User: The target is a DUF2380 domain-containing protein from Alistipes.

Target sequence: MKRLLLALAAACSLLTAAAQQTPTYVYGIDFSLARVSGANESDQQFAEAFRRINQLLITEADKYDFARALRQPQLSVDIDPMLQRLDACGYERLRDTKHTATDEEVRAAIASYELEEQEGTGIVLVALLLDKPSAKALYEMVIFDIATREVRCIERVEGHAGGFGLRNFWANTIREVLKTWRREHREPLLP

Starting binder: MLSNADVERMSVDEIEARLPSIPDPAVRAHGARAVEELREDGYTHVEPGSFGDSDDELRRNLRAA

The predicted pose of the binder on its target:
């Protein structure tokens, strides 16, 4: 029994060493809960911008460098599930700024994601408020287990807007969030 | 010379017309991209707050042109 347990412990150590490279996926920016304050663009313009902001994470990955910000050089970015989710979003409450998504609502969104991966670590920024008068957006950085949807981290972060055009103006908030995150989190959050 | 407020209200057509007068080709390219992005979203004018810190060189050149 002790020799079997030691052999299992050694095998588990080898599996643990291999699992230190746990697959990590960034699923993009979830705008489905977002509220927009003080901006005159239409809901359709925002819906189009939200899709195109997610596309920037692929086409301009060096500018929106999640691997650098999270100190996870092996992570992958996969926005396809998010694009499908946002295409189904009606944004009926986009302008209702009397409510900001609660952590319970964010956890419910995480649980509802339709993802191809069956295991690993998932990462998403959930947009809470885009505030034009202050030129800021508020997000939650969410880190979760893909298999169980257990949330390991919910942390509020904000970033300043800026840039030409609706997409670029709000995309800059994400670049600033990543820059701030790296500065304030000197160690990898993921084991 | 225009004020910062004048540049913040500039039409996209005015920006485009001023680009050839900008001596630095990198700043001209920056302005051309701004024109493209504004037009793609259907803007006819710059929106207040569009110029950030990375746009200071473009702002200065548009003021001078």

Reply: All structures and effects of sequence changes here are inferred from computational predictions rather than measured.

User: The first design makes A34V and E40D in the binder's helix 3 and S50A in a loop. Its parent, the starting binder, has no reliable pose to read contacts from. Summarise the binding consequence.

Reply: Reduced binding is predicted. This design has no dependable placement either, so contacts cannot explain the drop.

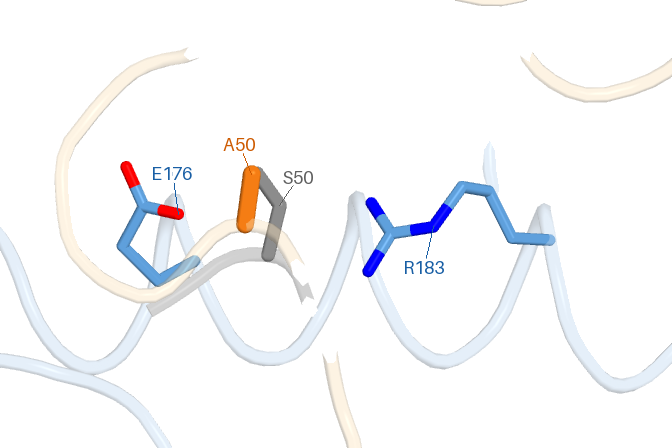
S50A near target Glu176 and Arg183, with the old side chain overlaid in gray, the new one in orange and target residues in blue. These views use one predicted model apiece and draw its polar contacts as dashes; the discussion ignores those that don't recur across predictions.

User: Pick the word for binding with D41P in helix 3 and P48S in a loop of the same parent: stronger or weaker?

Reply: Weaker, by prediction, and the pose is still uncertain. Proline may disturb the helix, but its effect isn't isolated.

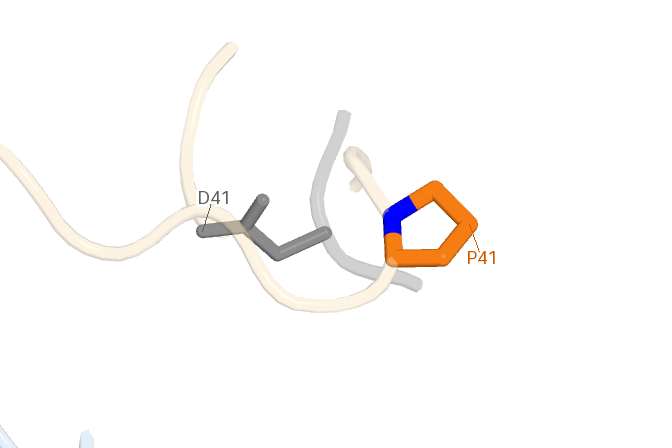
D41P, with no target residue close enough to draw.

User: Assuming a design with E37M, L38A and F51H were built, would it beat the parent?

Reply: Probably not; it is expected to fall short, again without a settled pose. Losing the binder's Leu38 and Phe51 may remove useful hydrophobic surface.

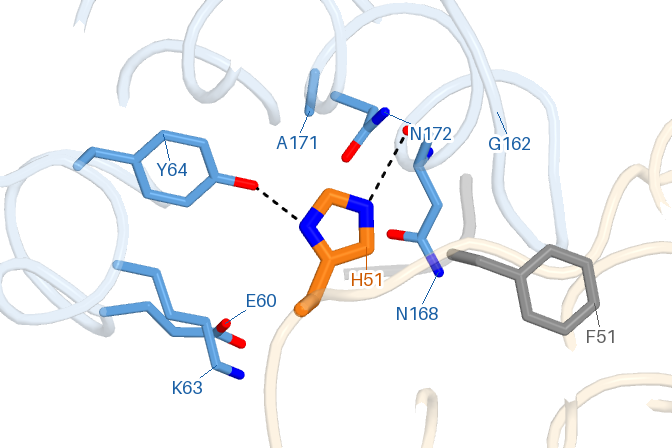
F51H, with target residues including Tyr64, Asn168 and Asn172.

User: Would A34S, Y43F and F51V together outcompete the parent for the target?

Reply: No, the prediction is that this design would lose. Its placement is unresolved, which leaves the cause open.

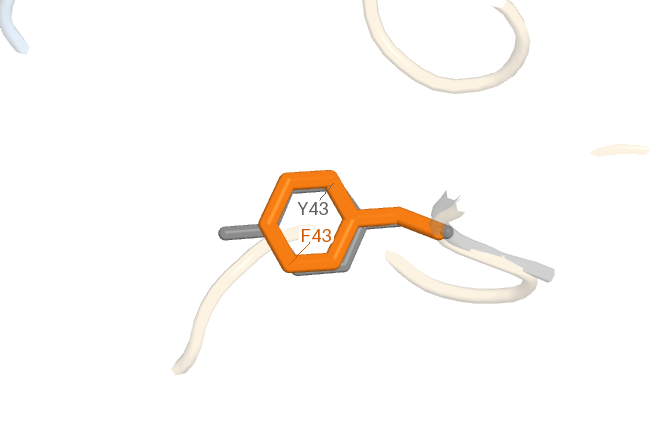
Y43F, with no target residue within drawing distance.

User: Summarise what L38I and E40R, both in helix 3, do to binding.

Reply: Computed binding is reduced, with no trustworthy contacts to say why. The starting binder remains the parent.

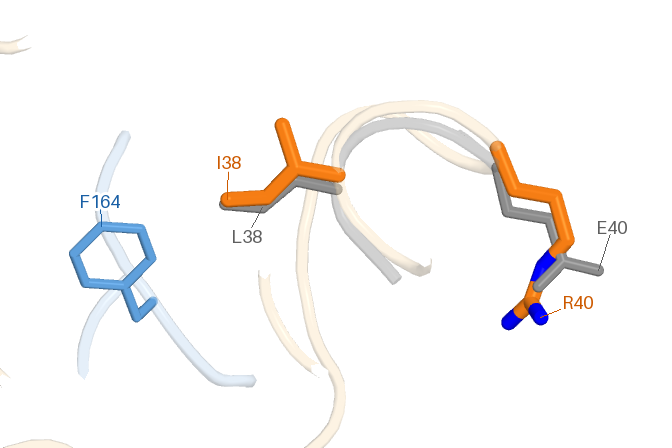
L38I and E40R, with target Phe164.

User: Stronger or weaker with E37Y in helix 3 and D55E in helix 4?

Reply: Far stronger, as modelled, and this design becomes the parent. A well-defined pose appears, with binder Tyr37 and Glu55 both against target Phe164. An aromatic ring and a longer side chain may help enclose that hydrophobic loop residue, though neither replacement can be credited alone.

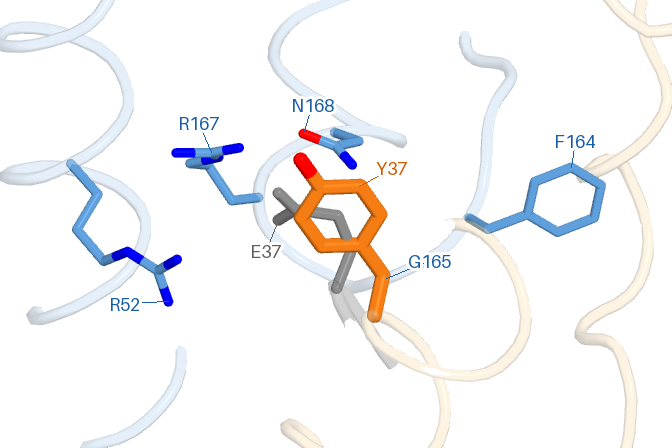
E37Y, with target Arg52, Phe164, Gly165, Arg167 and Asn168.

User: Binder Ala34, Leu38 and Leu58 also rest against target Phe164. If built, would a design with A34S, L38R and L58V beat the new parent?

Reply: Probably not; it is predicted to fall far short, and the pose becomes uncertain. Adding polarity and charge while shortening a leucine plausibly spoils the greasy pocket around the ring.

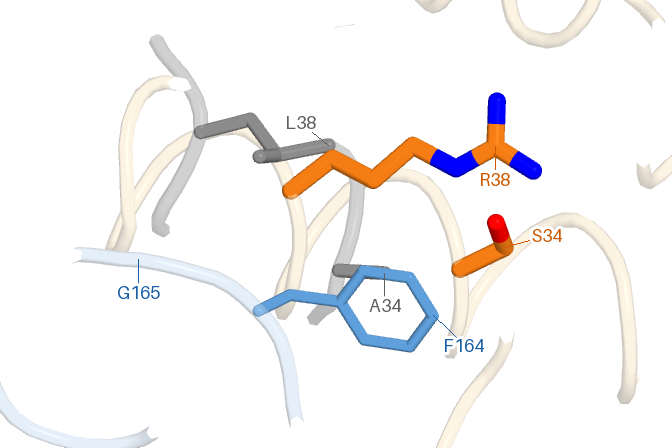
L38R and A34S overlaid on the parent's pose, with target Phe164 and Gly165.

User: Binder His30 grazes target Phe164, and binder Asp41 hydrogen-bonds to the backbone of target Leu166. Would H30M with D41F outcompete the parent?

Reply: No, it is expected to lose heavily, with no clear placement. Phenylalanine cannot make that side-chain hydrogen bond, but replacing His30 may matter too.

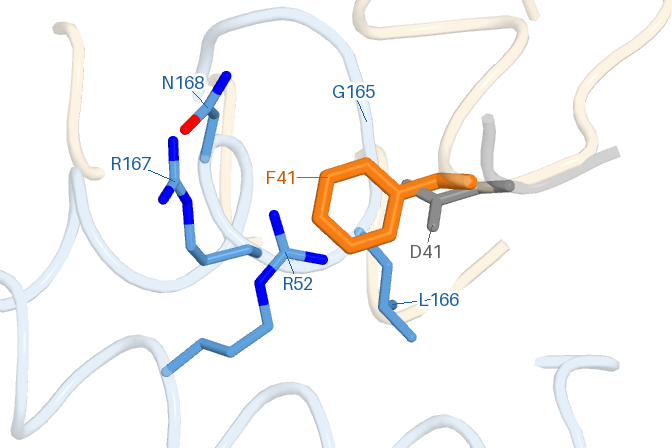
D41F on the parent's pose, with target Arg52 and Gly165 through Asn168.

User: Summarise the effect of D41M with G49M. Besides Asp41, this replaces the binder's loop residue Gly49, which brushes target Ala161, Gly162 and Phe169.

Reply: Predicted binding is greatly reduced, and no reliable pose remains. Methionine gives up the aspartate's hydrogen bond at 41 and may crowd the target loop at 49.

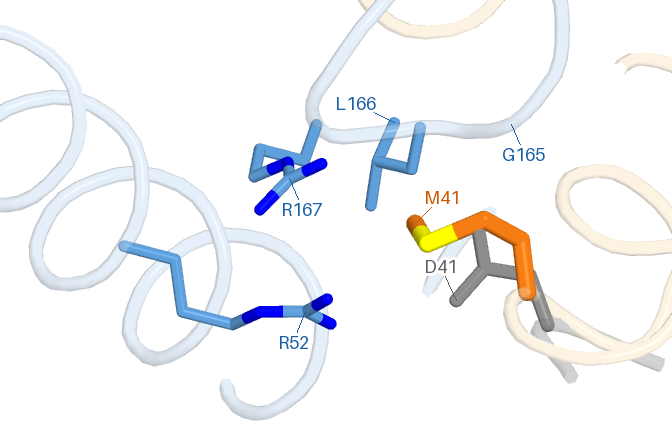
D41M on the parent's pose, with target Arg52, Gly165, Leu166 and Arg167.

User: D41Q with E55D changes the residues contacting target Leu166 and Phe164, respectively. Stronger or weaker?

Reply: Much weaker in the prediction, with an unsettled pose even though binder Tyr37 remains. Aspartate at 55 may be too short to reach the target's ring, but glutamine at 41 could also be responsible.

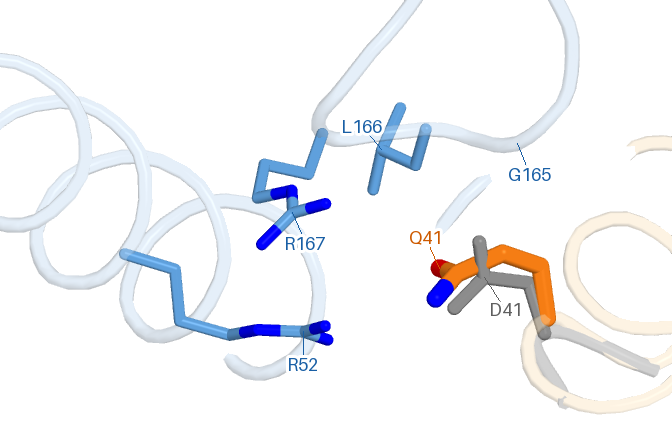
D41Q on the parent's pose, with target Arg52, Gly165, Leu166 and Arg167.

User: Y37N and L38V replace two residues lying against target Phe164. Assuming this design were built, would it beat the parent?

Reply: Probably not; its computed binding falls far short, and its position is undefined. Both side chains shrink, which likely leaves the ring less well covered.

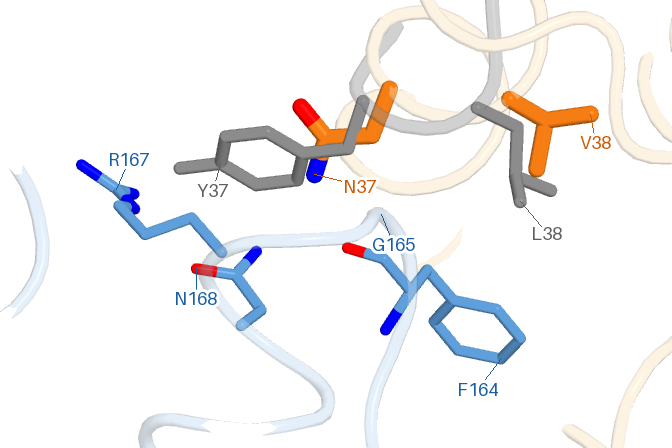
Y37N and L38V on the parent's pose, with target Phe164, Gly165, Arg167 and Asn168.

User: D41T and G49A replace the aspartate bonded to target Leu166 and the glycine beside the target loop. Would this design outcompete the parent?

Reply: No, it is predicted to lose by a wide margin, without a credible pose. Threonine may miss the hydrogen bond, or the binder's loop may need glycine's small size and flexibility.

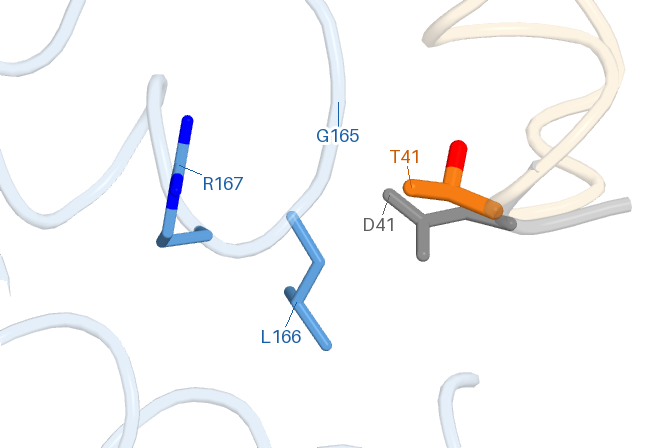
D41T on the parent's pose, with target Gly165, Leu166 and Arg167.

User: Consider Y37E, E40Q and D41W. In the parent, Tyr37 lies against target Phe164, Glu40 forms a salt bridge with target Arg52, and Asp41 bonds to target Leu166. Summarise the binding consequence.

Reply: Enhanced binding is predicted, and all three replacements carry forward into the new parent. Binder Trp41 spreads across the target's Gln45, Glu48, Ala49, Arg52, Gly165, Leu166 and Arg167, and its backbone hydrogen-bonds to that Gln45. Binder Glu37 still meets target Phe164 and gains a salt bridge with target Arg167, while binder Gln40 only skims target Arg52.

The broad indole ring and the new charge pair plausibly outweigh the lost interactions, though their shares can't be separated. In this combination, neither an aspartate at 41 nor an aromatic ring at 37 is required.

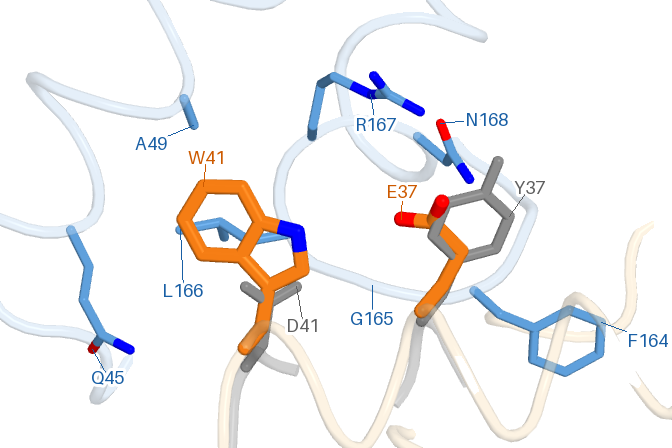
D41W and Y37E, with target residues including Gln45, Ala49, Phe164 and Arg167.

User: Binder Tyr43 hydrogen-bonds to target Glu41 and leans on it and target Gly165. Binder Ser50 hydrogen-bonds to the backbone of target Gly163 and touches target Phe164. With Y43R and S50D, is binding stronger or weaker?

Reply: Far weaker, by prediction, and the pose is no longer dependable. Arginine could in principle pair with the target's glutamate, but may not reproduce tyrosine's packing. Aspartate lacks serine's hydroxyl donor and would bring a charge close to the target backbone.

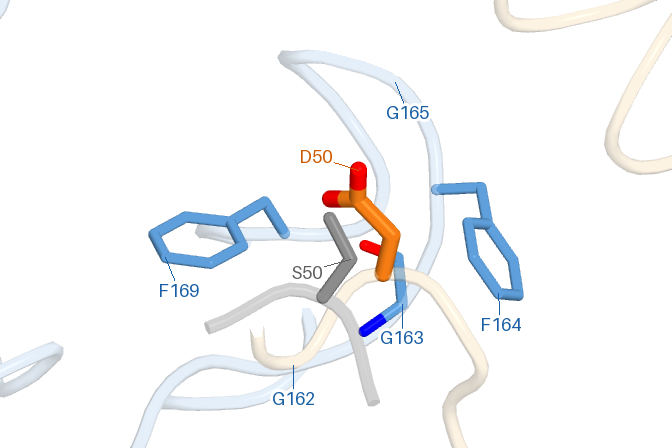
S50D on the parent's pose, with target Gly162 through Gly165 and Phe169.

User: Suppose Y43R and S50D come with G49D, at the glycine lightly touching target Ala161, Gly162 and Phe169. Would that design beat the parent?

Reply: Probably not; it too is expected to fall far short, with no clear pose. The extra aspartate brings no rescue, and neighbouring negative charges are probably costly to bury against this uncharged loop.

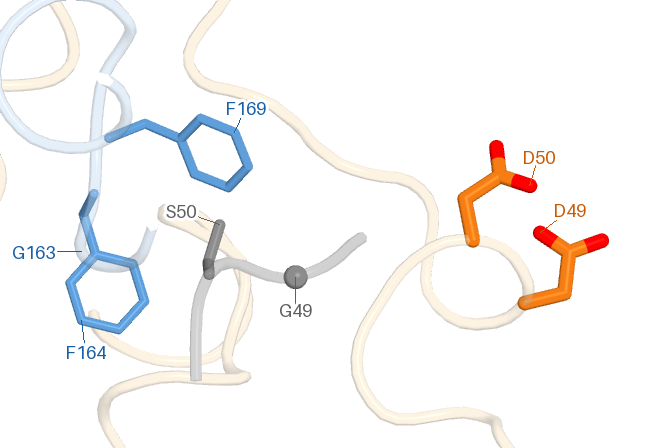
S50D and G49D on the parent's pose, with target Gly163, Phe164 and Phe169.

User: Binder Ala34 and Glu55 contact target Phe164, while binder Gln40 just reaches target Arg52. Would A34D, Q40I and E55R together outcompete the parent?

Reply: No, modelled binding is far poorer and the placement doubtful. A carboxylate at 34 probably suits the target's ring badly, and reversing the charge at 55 may upset its packing, but no single replacement can be blamed.

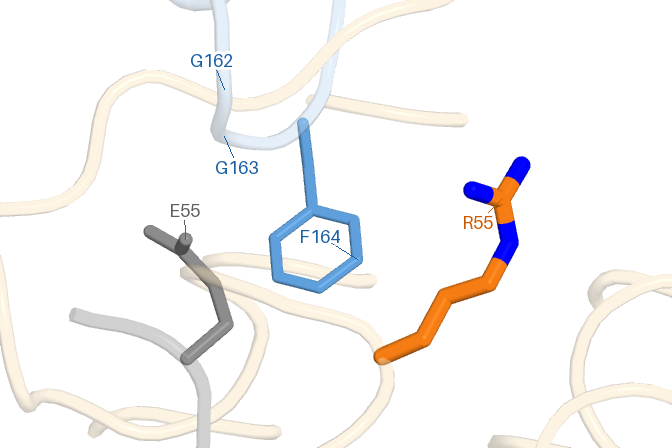
E55R on the parent's pose, with target Gly162, Gly163 and Phe164.

User: Which design comes out best, and what does this target want from a binder?

Reply: The best carries E40Q, D41W and D55E relative to the start, with position 37 back at its original glutamate. It has a confidently modelled interface and is predicted to bind far better than the starting binder.

Its sequence: MLSNADVERMSVDEIEARLPSIPDPAVRAHGARAVEELRQWGYTHVEPGSFGDSEDELRRNLRAA

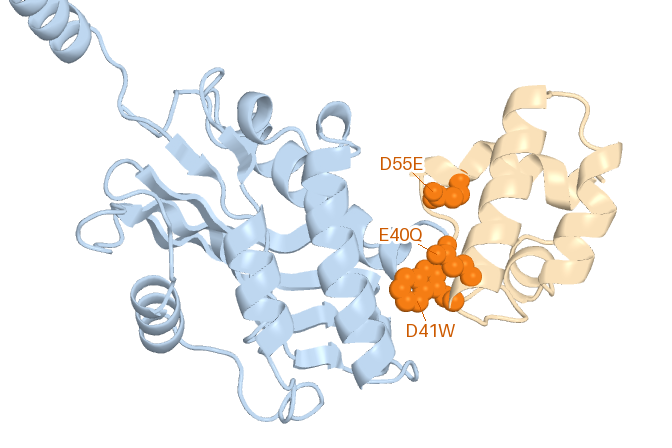
The whole final complex, with the target in pale blue, the binder in pale orange and side chains that differ from the start as orange spheres.

The predictions favor a pocket around target Phe164. The binder lines it with small Ala34, hydrophobic Leu38, Phe51 and Leu58, and Glu37 and Glu55, whose methylene groups can lie against a ring. Nearby, they favor tryptophan at binder position 41, spanning the target's Gln45 to Arg52 helix and its Gly165 to Arg167 stretch. In the binder's loop, they favor keeping Gly49 and the hydroxyls of Tyr43 and Ser50, which bond to target Glu41 and Gly163, respectively.

Polar pairs complete the modelled interface: binder Glu37 with target Arg167, binder Glu47 with target Lys132, and binder Ser54 with target Arg175. No replacement probes the latter two, and Glu47 also sits near the like charge of target Glu41.

The predictions disfavor shrinking the pocket's leucines, putting charge at binder positions 34 or 38, adding bulk or acidity at 49 and 50, and trading Tyr43 for arginine. Because every design combines replacements, these preferences are inferred from groups of changes.